# Designing a minibinder against a NIPSNAP domain-containing protein

Target sequence: MIYELRIYTTIPGRMPNLLSRFENHTLKIWEKHGIKQVGFWNTLVGPDANDLTYMLAWESLADREKKWNAFFSDPEWVEARANSEKDGPINAKVSSSFLTPTKFSAIQ

Starting binder sequence: SSIGREDLKTEDNLRGLLSWIMDQAIERAMFGLPPLTEDDVRDIFVHQVGLPESFDPREMFPEDIEFIDDMFSEEFARRYHH

In silico complex, binder last:
Amino acid sequence: MIYELRIYTTIPGRMPNLLSRFENHTLKIWEKHGIKQVGFWNTLVGPDANDLTYMLAWESLADREKKWNAFFSDPEWVEARANSEKDGPINAKVSSSFLTPTKFSAIQ
Amino acid sequence: SSIGREDLKTEDNLRGLLSWIMDQAIERAMFGLPPLTEDDVRDIFVHQVGLPESFDPREMFPEDIEFIDDMFSEEFARRYHH
Repeated sequence: MIYELRIYTTIPGRMPNLLSRFENHTLKIWEKHGIKQVGFWNTLVGPDANDLTYMLAWESLADREKKWNAFFSDPEWVEARANSEKDGPINAKVSSSFLTPTKFSAIQ
Repeated sequence: SSIGREDLKTEDNLRGLLSWIMDQAIERAMFGLPPLTEDDVRDIFVHQVGLPESFDPREMFPEDIEFIDDMFSEEFARRYHH
């Protein structure tokens, strides 16, 4: 398994819009495309209070390419994203990195 | 069973990595962030993955040459920005 750690930094005040889009649209569309989430975390205390941290699991980078491209071009997603951002962008920044578990990780 | 950097060096995984780089280019443009540079892409393939200094994704994936060349441009950034 390859894990992808993604962090969305919202424009201040837009976190509820981001969470609503995940809950009501994105997670269902991900299930349609076989995209597996590991978890989602709000920032309780830290340097970037407007961050949503989440992790995805991939069989390989080739698996990611296939599934992520299918998701990102899905008309249902394109419409959901456009509707959620009709009053302006939700996110100011996104970061992504690929991770592999250490031998002692509870998640393998 | 853990995937390491050597496992990334297969053609299929380098293709997936390029796809992820292209996604980053689009997302940065959408958010008005500075575009990726040639040096950013070289750092990923050469320094992080460990490919030779001579590696050029355009040679391995010629079907993506136009996108790769385009994603560094100000025109690309303007095209995807709200």

Every structure and every effect on binding described here is a computational prediction, with nothing measured.

## D12E/W20Y

I read D12E/W20Y as a predicted loss for binding against the starting design, our first baseline. In the binder's helix 2, Glu12 rests against target Ala62, which Asp12 only grazes. Tyr20 keeps the tryptophan's contacts with target Arg64, Ser96 and Phe98 and adds a hydrogen bond to the Ser96 backbone. However, binder Asn13 loses its hydrogen bond to the backbone of target Leu61. That loss or the smaller ring may be the cost.

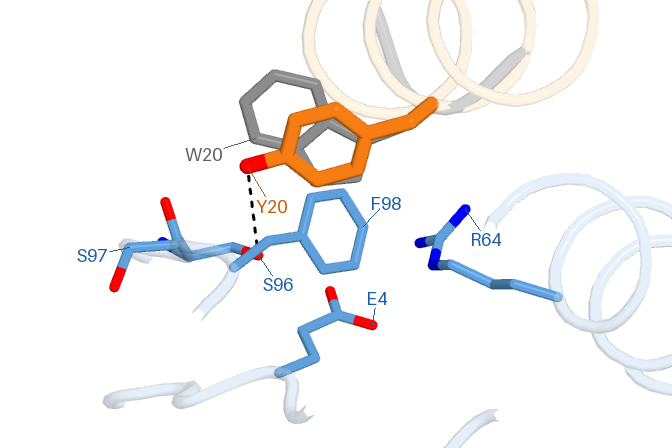
W20Y with the old side chain in gray, the new one in orange, and target residues including Arg64, Ser96 and Phe98 in blue. Dashes in these pictures mark polar contacts in a single prediction; a bond that most other predictions lack is treated as absent in the text.

## L17K/S19H

The pair L17K/S19H is predicted to underperform the baseline by far. On helix 2, the original Leu17 lies against target Leu61 and Ser19 against target Glu65, whereas the variant cannot be placed reliably. A charged lysine beside a leucine is a plausible problem, but the bulkier histidine could also contribute.

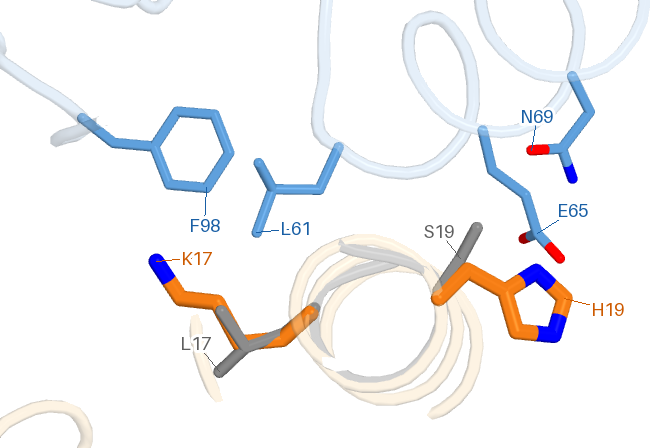
L17K/S19H laid onto the earlier design's pose, near target Leu61, Glu65, Asn69 and Phe98.

## W20Y/H82M

Predicted affinity after W20Y/H82M is sharply reduced, and no dependable bound structure emerges. His82, at the binder's tail, only brushes target Glu85 and Pro89, so the more closely engaged position 20 is the likelier cause.

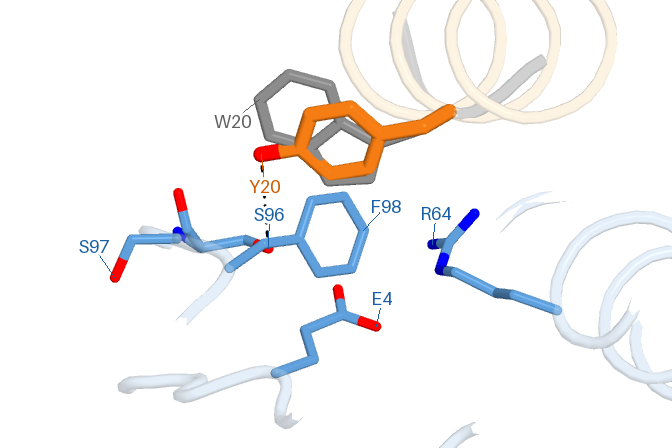
W20Y beside target Glu4, Arg64, Ser96 and Phe98.

## W20Y

Next to the baseline, the W20Y variant is predicted to bind far worse. This replacement alone is enough to leave the binder's placement uncertain. Tryptophan's two fused rings probably cover target Arg64, Ser96 and Phe98 in a way that one ring cannot. The contacts do not settle why the penalty is milder alongside D12E.

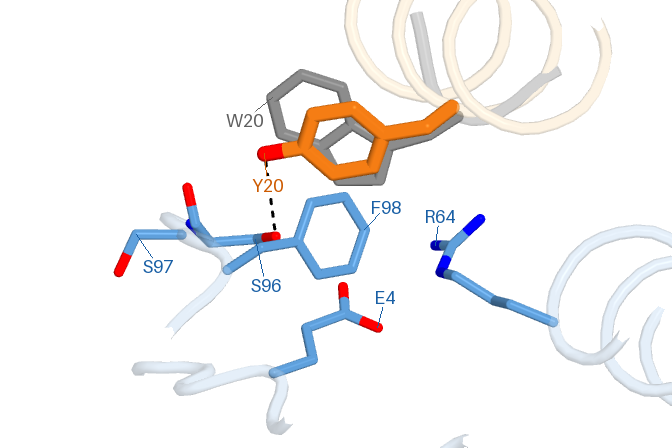
The single replacement W20Y, with target Arg64, Ser96 and Phe98.

## D23F

As I see it, D23F is a non-event for predicted binding. Asp23 in helix 2 forms a salt bridge with target Arg64, while Phe23 instead leans on target Trp68 and Phe72. The aromatic packing seems to repay the lost charge pair, and the baseline keeps Asp23.

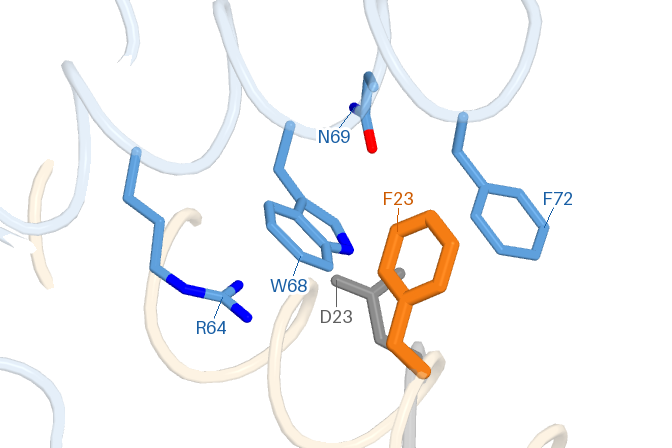
D23F among target Arg64, Trp68, Asn69 and Phe72.

## N13E

The replacement N13E outperforms the baseline in predicted binding and is carried forward. Asn13 in helix 2 touches target Leu61 and hydrogen-bonds to its backbone. Glu13 keeps both interactions, adds packing and a hydrogen bond with target Ser60, and bonds to the backbone of target Ala62.

Leu61 and Ala62 begin a target helix, where backbone NH groups typically lack partners. A negative carboxylate suits such a site, and glutamate's length probably lets it reach.

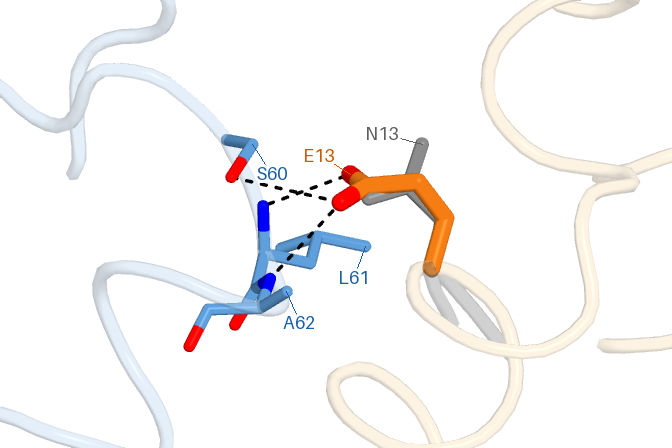
N13E beside target Ser60, Leu61 and Ala62.

## M22K/H47R/M60R

Computed affinity after M22K/H47R/M60R is improved, and all three join N13E in the baseline. The binder positions lie in helix 2, helix 3 and a loop, respectively. None touches the target consistently before or after, so the contacts do not explain the gain. Added positive charge might benefit this acidic binder's own fold, but no single replacement can be credited.

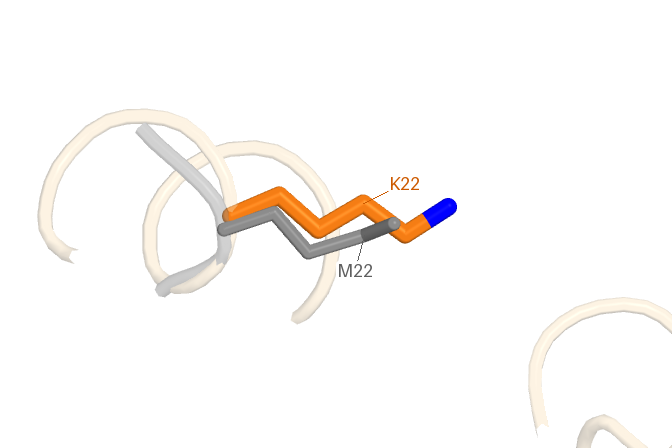
M22K, with no target residue near enough to be drawn.

## W20Y/D23L

Compared with the baseline, the W20Y/D23L variant is expected to bind far more weakly, and its position on the target is unresolved. Both original residues engage target Arg64, Trp20 by packing and Asp23 through a salt bridge that leucine cannot form. Given its earlier showing, W20Y could be sufficient explanation.

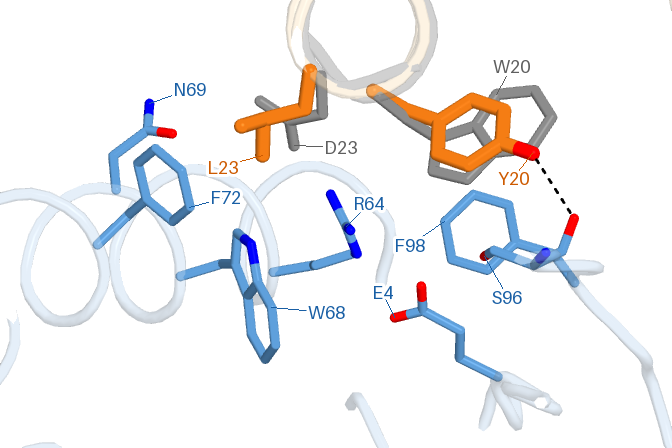
W20Y/D23L with target residues including Arg64, Trp68, Ser96 and Phe98.

## I3F/E13D/R15N

I take I3F/E13D/R15N to be a large predicted loss. In the baseline, loop residue Ile3 touches target Met1 and Ile2, while Arg15 in helix 2 touches target Glu65. The shorter Asp13 may miss the backbone that Glu13 reaches, but with three replacements and no trustworthy complex, this remains a guess.

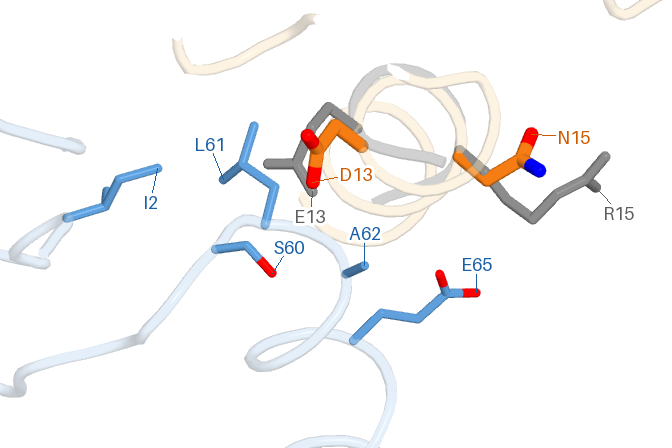
E13D/R15N near target Ser60, Leu61, Ala62 and Glu65.

## D12Q/S19N

The pair D12Q/S19N underperforms the baseline in modelled binding. On helix 2, Gln12 grazes target Ala62 just as aspartate does. Asn19 keeps the contact with target Glu65 and gains a hydrogen bond to target Asn69. These contacts leave the decline unexplained: an extra hydrogen bond does not guarantee a better design.

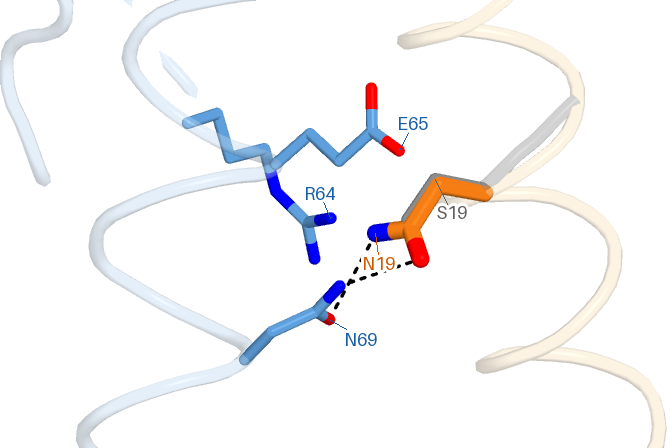
S19N beside target Arg64, Glu65 and Asn69.

## I3Y/L33F

Predicted affinity after I3Y/L33F is essentially unchanged, so neither loop replacement is adopted here. Tyr3 keeps target Ile2 and exchanges Met1 for Ser60 and Thr100. Phe33 lies against target Lys93 as leucine does, while binder Arg15 loses its contact with target Glu65. Small gains and losses may cancel.

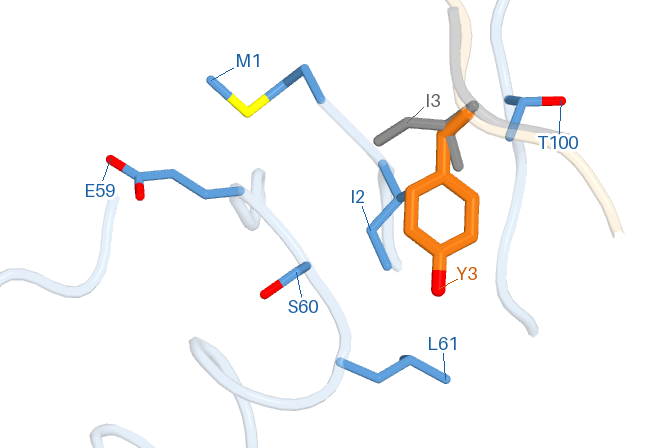
I3Y with target residues including Met1, Ile2, Ser60 and Thr100.

## E13L/W20S/E27V

Beside the baseline, the E13L/W20S/E27V variant is predicted to bind far worse, with no clear docking arrangement. Helix 2 gives up the Glu13 carboxylate, the Trp20 rings, and Glu27, which forms a salt bridge with target Arg6 and touches target Val94. Any of these losses could matter.

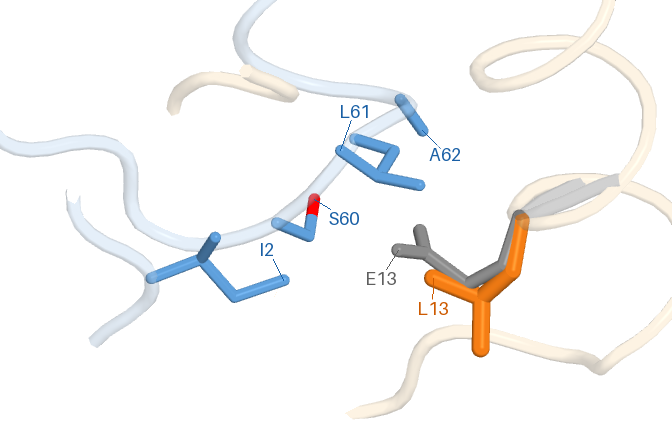
E13L superimposed on the earlier design's pose, near target Ser60, Leu61 and Ala62.

## L18A/W20F/I44F

To my eye, L18A/W20F/I44F is a heavy loss for predicted binding, and the complex is too uncertain to interpret. Phe20 is smaller than tryptophan and has no side-chain donor for target Ser96. Leu18 in helix 2 and Ile44 in helix 3 make no lasting target contact, although replacing them could disturb the binder's fold.

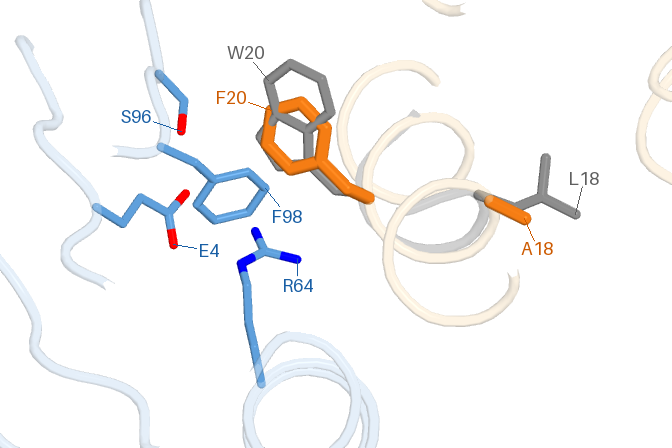
W20F/L18A with target Glu4, Arg64, Ser96 and Phe98.

## W20E/L33Q

The pair W20E/L33Q falls far below the baseline in computed binding and yields no reliable placement. Glu20 might in principle pair with target Arg64, but it probably cannot replace a broad aromatic surface. The effect of changing binder Leu33, next to target Lys93, cannot be separated out.

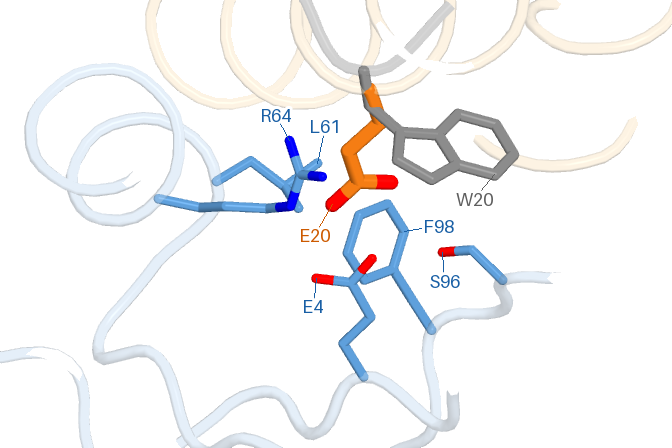
W20E laid onto the earlier design's pose, near target Arg64, Ser96 and Phe98.

## E13N/I26K/L51M

Expected affinity after E13N/I26K/L51M is reduced. Asn13 still touches target Leu61 and bonds to the Ala62 backbone, but loses Ser60 and the Leu61 backbone bond. Binder positions 26, in helix 2, and 51, in a loop, have no persistent target contact either way. Undoing N13E is therefore the likeliest cause.

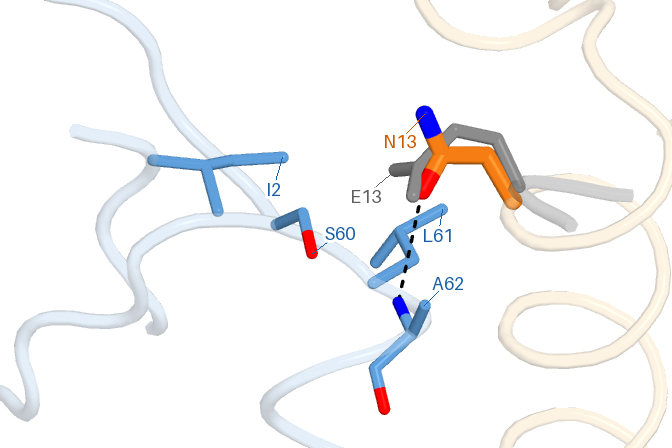
E13N beside target Ile2, Ser60, Leu61 and Ala62.

## S1I/S19T/F31W

Relative to the baseline, the S1I/S19T/F31W variant is modelled as binding far worse, without a settled position. Loop residue Phe31 nestles against target Asn91, Ala92, Lys93 and Val94, where tryptophan may be too large. Binder Ser1 and Ser19 also touch the target, at Pro101 and Glu65 respectively, so the blame may be shared.

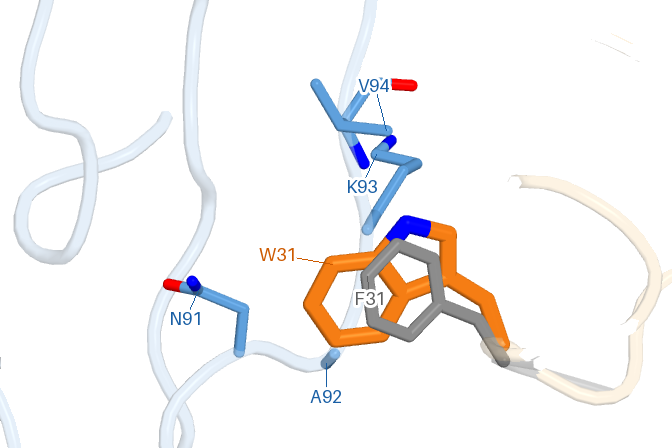
F31W overlaid on the earlier design's pose, with target Asn91, Ala92, Lys93 and Val94.

## L8Y/E13V/S19H

I read L8Y/E13V/S19H as a large predicted loss, with no credible bound structure. Valine's side chain cannot make the hydrogen bonds of Glu13. Tyrosine may crowd target Leu61, which Leu8 contacts from helix 1. S19H again accompanies a steep decline, though it has not been tested alone.

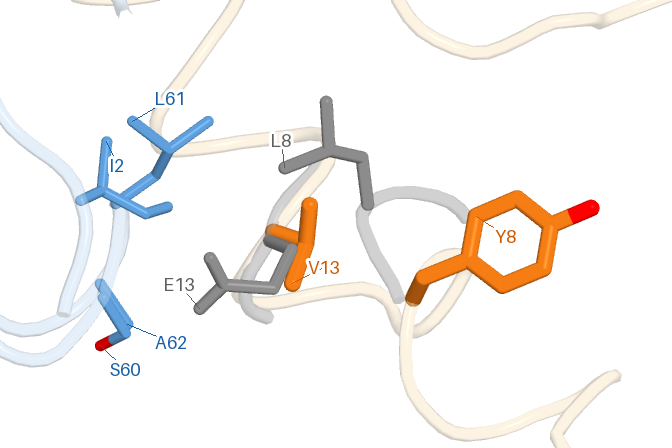
E13V/L8Y laid onto the earlier design's pose, near target Ile2, Ser60, Leu61 and Ala62.

## E13D/E59K

The pair E13D/E59K is predicted to trail the baseline by a wide margin. Asp13 keeps the charge but only skims target Ser60, Leu61 and Ala62. Binder Arg15 and Glu27 also lose their packing against target Glu65 and Val94, respectively. Since binder loop position 59 makes no stable target contact in either form, aspartate's shorter reach is the probable cause.

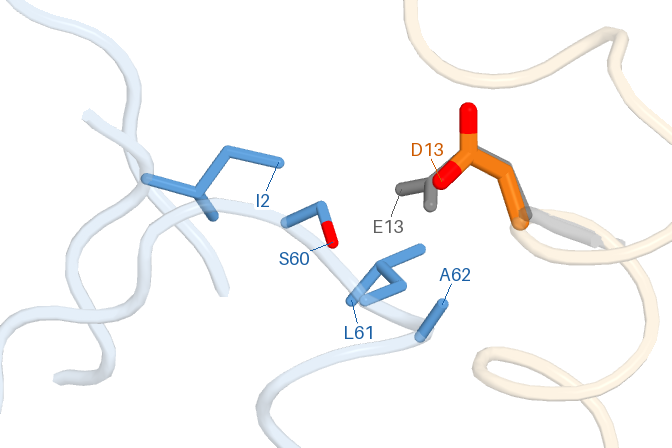
E13D beside target Ser60, Leu61 and Ala62.

## I3Y/L33E

Predicted affinity after I3Y/L33E is improved, and both replacements are kept. Tyr3 again meets target Ile2, Ser60 and Thr100, and Glu33 retains the contact with target Lys93. This variant differs from I3Y/L33F only at position 33, so glutamate is favored over phenylalanine there when Tyr3 is present. Attraction to the lysine is a reasonable inference, although no salt bridge appears.

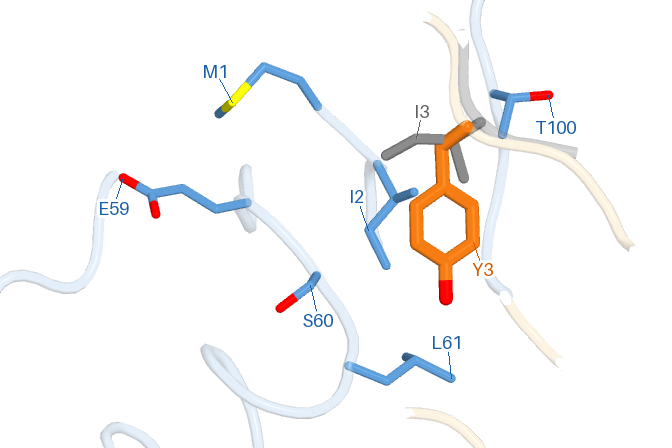
I3Y near target Met1, Ile2, Ser60 and Thr100.

## The final design: I3Y/N13E/M22K/L33E/H47R/M60R

The best design overall is predicted to bind far better than the starting one, and its interface is modelled with confidence.

Final sequence: SSYGREDLKTEDELRGLLSWIKDQAIERAMFGEPPLTEDDVRDIFVRQVGLPESFDPRERFPEDIEFIDDMFSEEFARRYHH

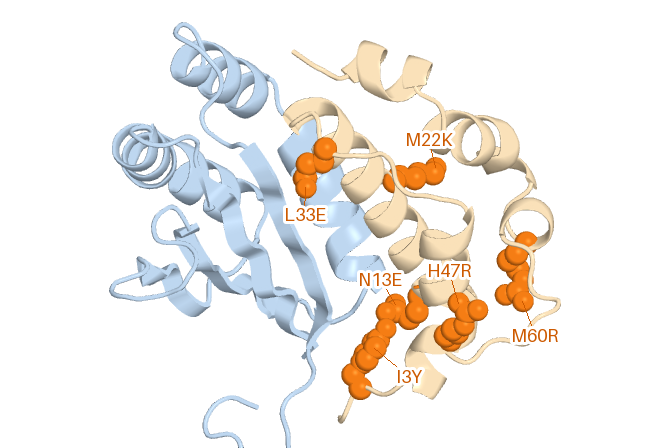
The whole final complex, with the target in pale blue, the binder in pale orange, and side chains that differ from the start as orange spheres.

## What this target wants from a binder

The predictions favor an interface built on the binder's helix 2. Position 20 wants tryptophan against target Arg64, Ser96 and Phe98, and position 13 wants glutamate reaching the backbone of target Leu61 and Ala62. Around them, binder Leu8 and Leu17 cover target Leu61, while Asp23 and Glu27 pair with target Arg64 and Arg6. Position 23 also accepts phenylalanine.

Further along, binder Met30 meets target Arg81, and Phe31 lies along target Asn91 to Val94. In the binder's loops, Tyr3 and an acidic residue at 33 are favored together. Lys22, Arg47 and Arg60 help as a group, without consistent target contact.

The predictions argue most strongly against smaller side chains at position 20 and against shorter or nonpolar ones at 13. Lysine at 17, tryptophan at 31 and replacements of Ser19 also deserve caution, although each is seen only alongside other changes.